# Mutating a minibinder against acylphosphatase

The target was an acylphosphatase from Alphaproteobacteria.

Target sequence: MADQQVRLLITGRVQGVWYRGWTVETATKLGLKGWVRNLMSGQVEAVAQGDESSIDALIKACHDGPQLASVESIDVTEDNSPLDDVDDFRQIK

Starting binder, the first template: SIEETLAGLNSEREKLVFLAKAIKAYSASEINALFAFVKNRSPRVARIIEEIFAAMDKVVDPEEEKRAAIRVLKENGAGDVLNQ

A model of the two together, with the target as the first chain:
Amino acid sequence: MADQQVRLLITGRVQGVWYRGWTVETATKLGLKGWVRNLMSGQVEAVAQGDESSIDALIKACHDGPQLASVESIDVTEDNSPLDDVDDFRQIK
Amino acid sequence: SIEETLAGLNSEREKLVFLAKAIKAYSASEINALFAFVKNRSPRVARIIEEIFAAMDKVVDPEEEKRAAIRVLKENGAGDVLNQ
């Protein structure tokens, strides 16, 4: 298991600004696997799996987000959830 | 290009119609860049984009977000071209 897997909890004005679609596009370009979703709290949650440099690039990009977002904070934690059957990055409910 | 098309638009109505078509046709990155670009060109369009944000913040589902954005644009002058 050379790959890392992290969970991002993104707080701010991040719903209603196409954050999820932007995240799918960005993570896909970085070759990452995983998913992104809106939470009822107003936060965006993502799980990303891949090499350390690609994950670091995603996190850095997510701090800016799409141009219309205003990101307040991102909590990054190690994630151990199974992604064995996931081969792309996608939006989920 | 999106930028070339936008540069050729001279009225608020034309801009609002283009935004609504873009929501239906373009990627999230393209729509975000377009909205940011248009906000800088027209104070009235900037206010309408803020109304779009407010409407989108009230819904959770991504398809509902798109519908809310299009609804605001129709209410502000794009409705008769975008009747679909």

All structures and changes in binding described here were computed, and none was measured.

## Helices 3 to 5 along the target surface

Mutant 1 changed the binder's I to F at position 31 and E to R at position 65. With both mutations, the complex was predicted to be less stable. In the template, I31 had rested on target W18, and E65 had formed a salt bridge with target R20. No reliable pose emerged for the mutant, so crowding and charge repulsion were only possible explanations.

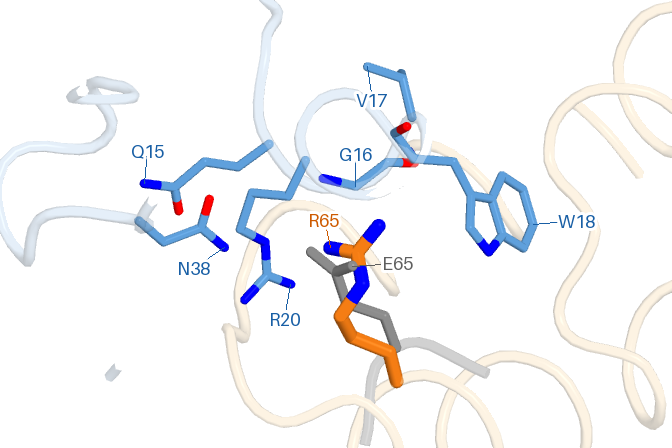
E to R at position 65, overlaid on the template's pose near target W18 and R20, with the old side chain gray, the new one orange and target residues blue. Dashes in these pictures mark polar contacts in a single prediction; a bond that most other predictions lack is treated as absent in the text.

Mutant 2 combined S to R at position 29 with D to Q at position 57. Its modelled grip neither tightened nor loosened, and the template stayed. R29 kept the backbone hydrogen bond to target E25 but traded the side-chain one for contacts with target W22 and T26, while Q57 settled against target Q15. Repulsion from nearby target K29 may have offset the gains.

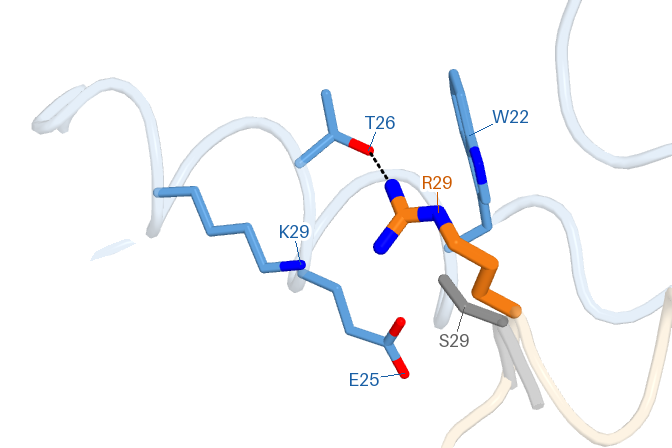
S to R at position 29, with target W22, E25, T26 and K29.

Mutant 3 introduced P to W at position 62, which compromised the predicted affinity. P62 had only grazed target R20 and Q91. The mutant could not be placed with confidence; perhaps tryptophan was too bulky, or proline helped shape helix 5.

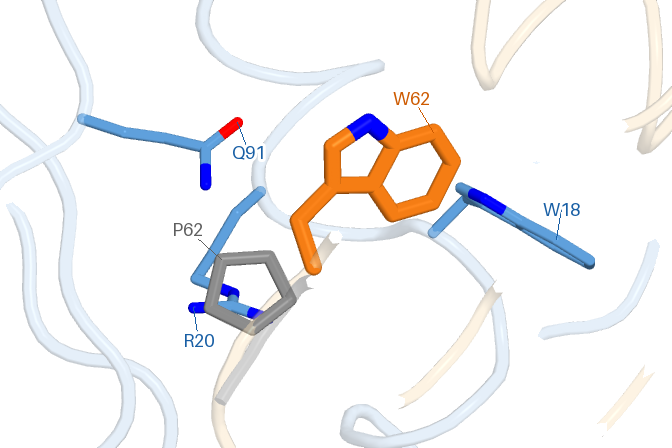
P to W at position 62, overlaid on the template's pose near target W18, R20 and Q91.

Mutant 4 carried N to V at position 32 and E to N at position 65. Computed affinity declined from the template's. N32 had hydrogen-bonded to the backbone of target V17 and L68, which a valine side chain cannot do, and the charge facing target R20 was also gone. The pose was uncertain, and neither mutation could be blamed alone.

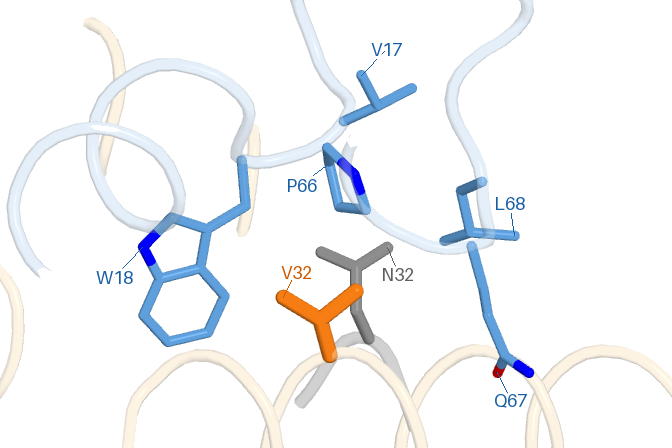
N to V at position 32, with target V17, P66, Q67 and L68.

Mutant 5, S to R at position 29 with A to Y at position 33, likely tied with the template on predicted binding and was not kept. R29 only brushed target E25, and Y33, like alanine, hardly reached target Q67. New contacts from binder Y26 and A28 to target W18 and W22 may have balanced the loss of S29's hydrogen bonds and F35's packing.

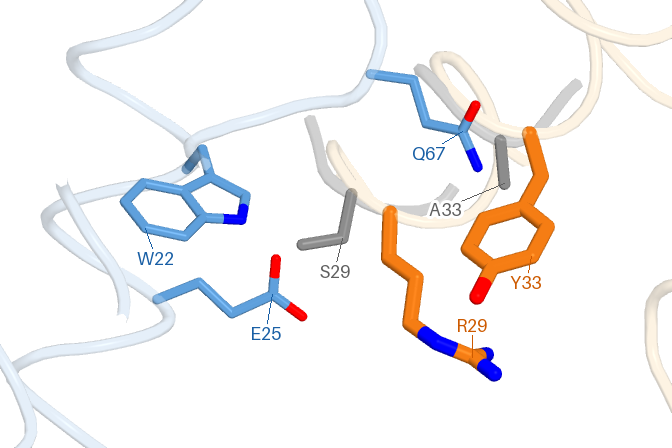
S to R at position 29 and A to Y at position 33, with target W22, E25 and Q67.

Mutant 6 paired F to Q at position 53 with E to Q at position 65, producing weaker predicted binding. F53 had lain against target V17 and L68, and E65 had paired with target R20. A polar amide may suit the V17 and L68 patch poorly, though no dependable pose confirmed this.

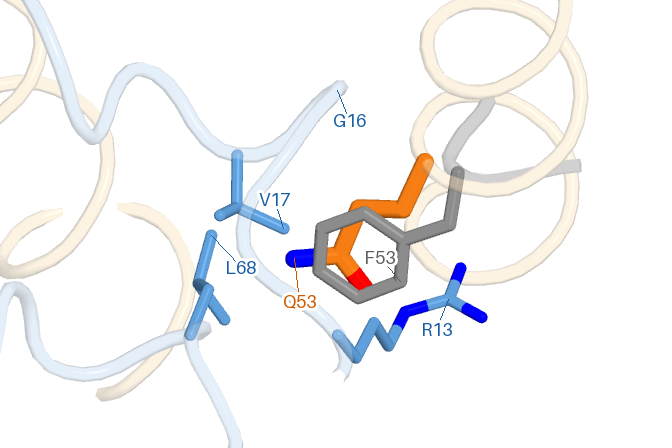
F to Q at position 53, overlaid on the template's pose near target V17 and L68.

Mutant 7 took N to S at position 32 and E to W at position 65, and its complex was expected to be less stable. Its placement was unresolved. Serine may have been too short to reach the target backbone, and tryptophan could not keep the salt bridge to target R20.

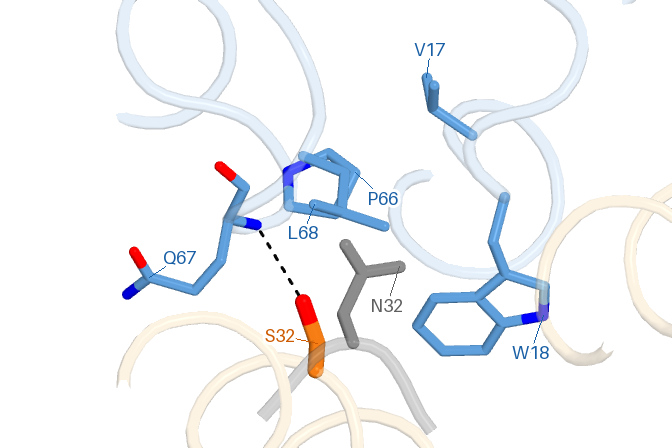
N to S at position 32, with target V17, P66, Q67 and L68.

Mutant 8 carried only E to Q at position 65. Its modelled grip tightened greatly, and it became the template. In place of the salt bridge, Q65 hydrogen-bonded to target W18 and Q91 and leaned on W18. Binder A28 gained packing with target W22 and binder D57 a backbone hydrogen bond to target R20, while binder F35 left target W18. The neutral amide apparently suited this site better than a charge, which pointed to Q53 as the liability in mutant 6.

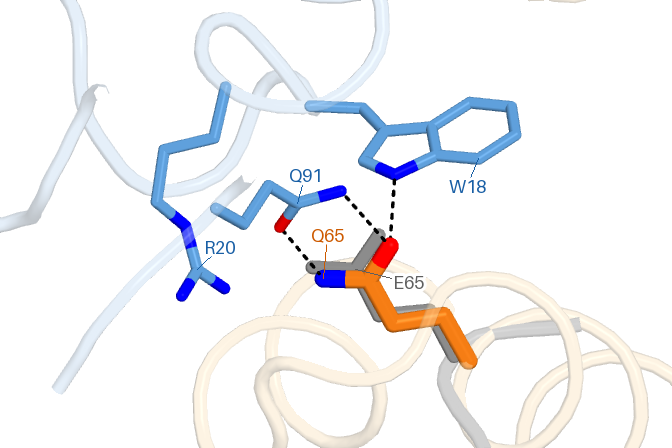
E to Q at position 65, with the old binder overlaid on the new pose near target W18, R20 and Q91.

## Helix 3 and the periphery

Mutant 9 introduced Y to D at position 26 and D to E at position 61. Predicted affinity improved, and both loop mutations entered the template. Neither position had held a steady contact, and now only D26 grazed target E25, so the effect was probably indirect. Binder A28 came against target E25, and binder N32 and F35 against target Q67, while N32 gave up its bonds to target V17 and L68.

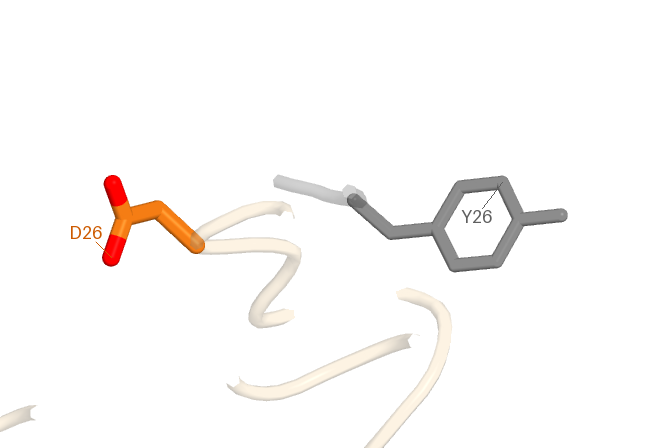
Y to D at position 26, with the old binder overlaid on the new pose.

Mutant 10 had I to L at position 31 and F to Y at position 35. Computed affinity fell below the template's. Both positions kept their contacts, but target W18 lost its packing with binder A28 and its hydrogen bond with binder Q65, a plausible cause.

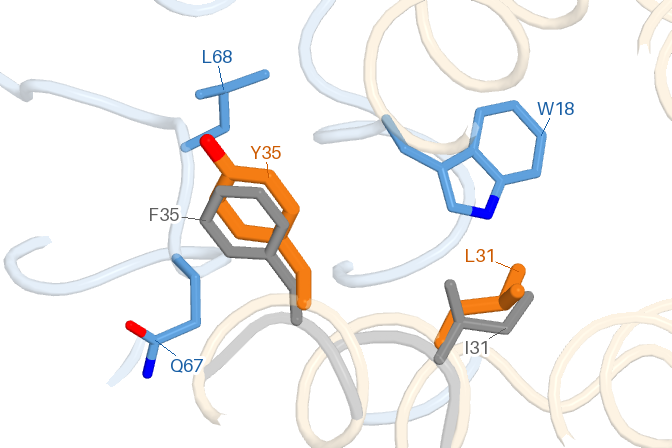
I to L at position 31 and F to Y at position 35, with target W18, Q67 and L68.

Mutant 11, E to P at position 30 with I to M at position 31, likely lost heavily to the template on predicted binding. Position 30 made no steady contact either way, and M31 lost isoleucine's faint touch on target W18. Binder A28 released target E25, and binder Q65 its hydrogen bond to W18. Proline may have distorted helix 3, although its effect was not isolated.

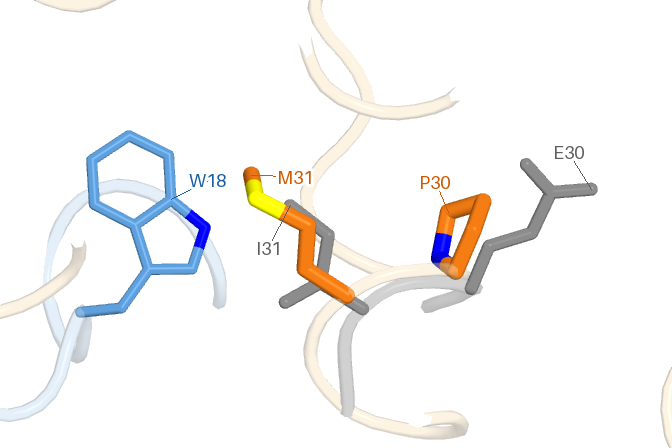
E to P at position 30 and I to M at position 31, with target W18.

Mutant 12 combined D to L at position 26 with E to D at position 61, and the result was weaker modelled binding. Neither new residue held a steady target contact. Binder I31 and N32 regained their starting contacts with target W18 and the V17 and L68 backbone, but N32 and F35 lost their packing against target Q67. This partial reversal of mutant 9 suggested that the loops influenced how helix 3 sat.

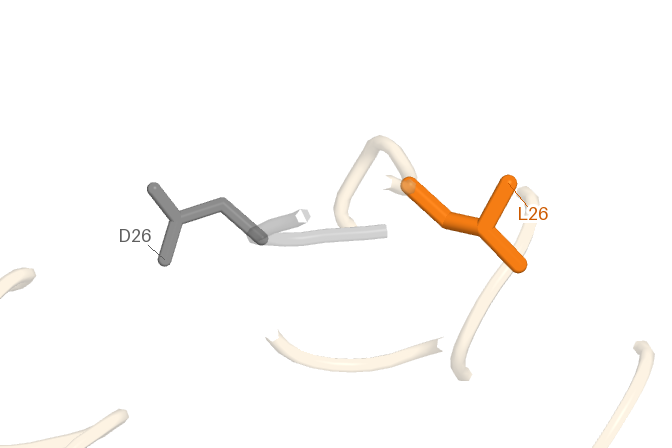
D to L at position 26, with the old binder overlaid on the new pose.

Mutant 13 acquired K to Y at position 15, in helix 2, and the complex was predicted to be far less stable. Neither residue steadily touched the target, so the contacts did not explain the loss.

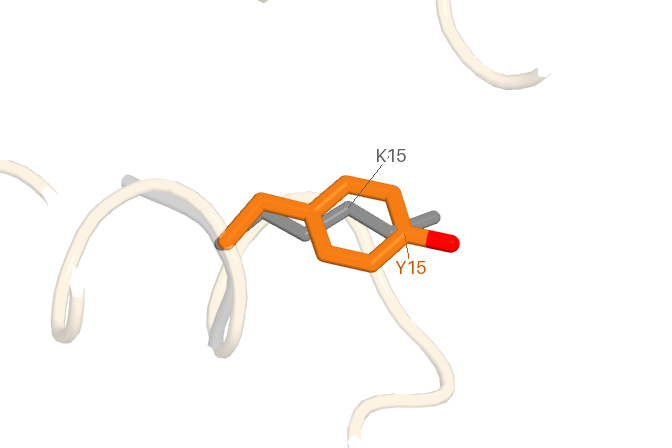
K to Y at position 15.

Mutant 14 carried F to Y at position 35 alone, and its computed grip loosened. Both rings lay against target Q67 and L68, so the contacts offered no explanation, though burying a hydroxyl may have been costly. This mutation could have sufficed for the decline in mutant 10.

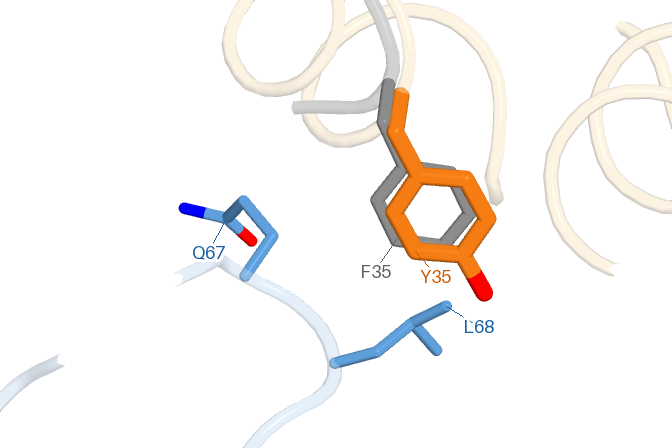
F to Y at position 35, with target Q67 and L68.

Mutant 15 introduced N to S at position 32 and K to S at position 58, severely compromising predicted affinity. N32 had nestled against target P66 and Q67 and hydrogen-bonded to the Q67 backbone, whereas K58 had only skimmed target R20. Position 32 was thus the likelier cause, but there was no trustworthy pose to check.

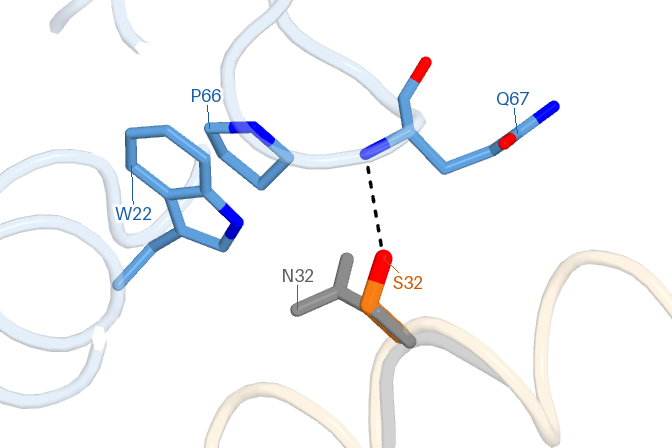
N to S at position 32, with target W22, P66 and Q67.

## Helices 4 and 5 around target V17 and W18

Mutant 16 had F to L at position 53 and Q to N at position 65. Computed affinity rose far above the template's, and both mutations were carried forward. L53 kept phenylalanine's contacts with target V17 and W18, but not L68. N65 still lay against target W18 and bonded to target Q91, without the hydrogen bond to W18. Binder D57 exchanged a salt bridge with target R20 for packing on W18 and a hydrogen bond to its backbone, and binder M56 gained a backbone hydrogen bond to R20. The smaller side chains may together have let helix 4 sit closer.

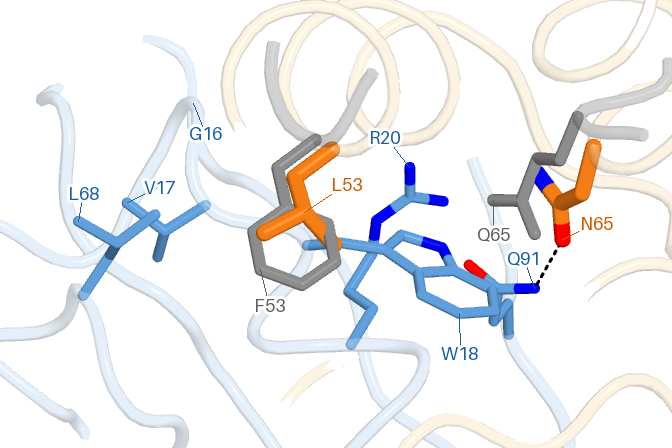
F to L at position 53 and Q to N at position 65, with target V17, W18, R20, L68 and Q91.

Mutant 17, L to Q at position 53 with N to Q at position 65, likely lost to the template by a wide margin on predicted binding. No convincing pose was found. Since Q65 had served well earlier, the probable cause was replacing leucine with a polar residue against target V17 and W18, echoing mutant 6.

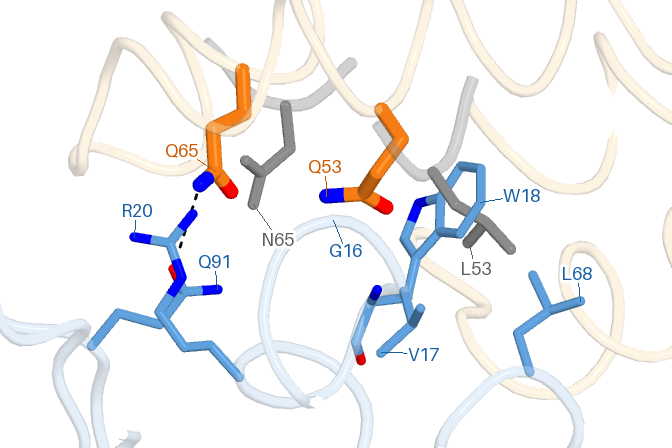
L to Q at position 53 and N to Q at position 65, with target V17, W18, R20, L68 and Q91.

## The whole interface

The best design was mutant 16, predicted to bind far better than the start. It carried Y to D at position 26, F to L at position 53, D to E at position 61 and E to N at position 65.

Final binder: SIEETLAGLNSEREKLVFLAKAIKADSASEINALFAFVKNRSPRVARIIEEILAAMDKVVEPEENKRAAIRVLKENGAGDVLNQ

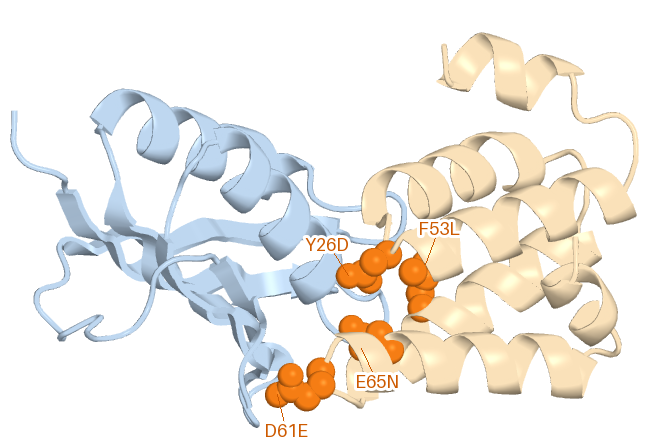
The final complex, with the target pale blue, the binder pale orange and side chains that differ from the start as orange spheres.

The predictions favored a binder built around target W18, met by binder A28, L53, M56, D57 and N65. They preferred a hydrophobic residue at position 53 and a neutral amide at position 65 that bonded to target Q91, with leucine and asparagine the best pair tried. On helix 3, the favored design kept S29 bonding to target E25, N32 against target P66 and Q67, and F35 against target Q67 and L68. Binder M56, D57 and V59 held target R20 through backbone hydrogen bonds, and binder V60 covered target Q91 to K93. The loop residues D26 and E61 were favored as a pair, despite little direct contact.

The predictions argued against glutamine at binder position 53, tyrosine at 15 or 35 and tryptophan at 62. Replacing I31 or N32, proline at 30, and arginine or tryptophan at 65 also looked unfavorable, though these were tested only alongside other mutations.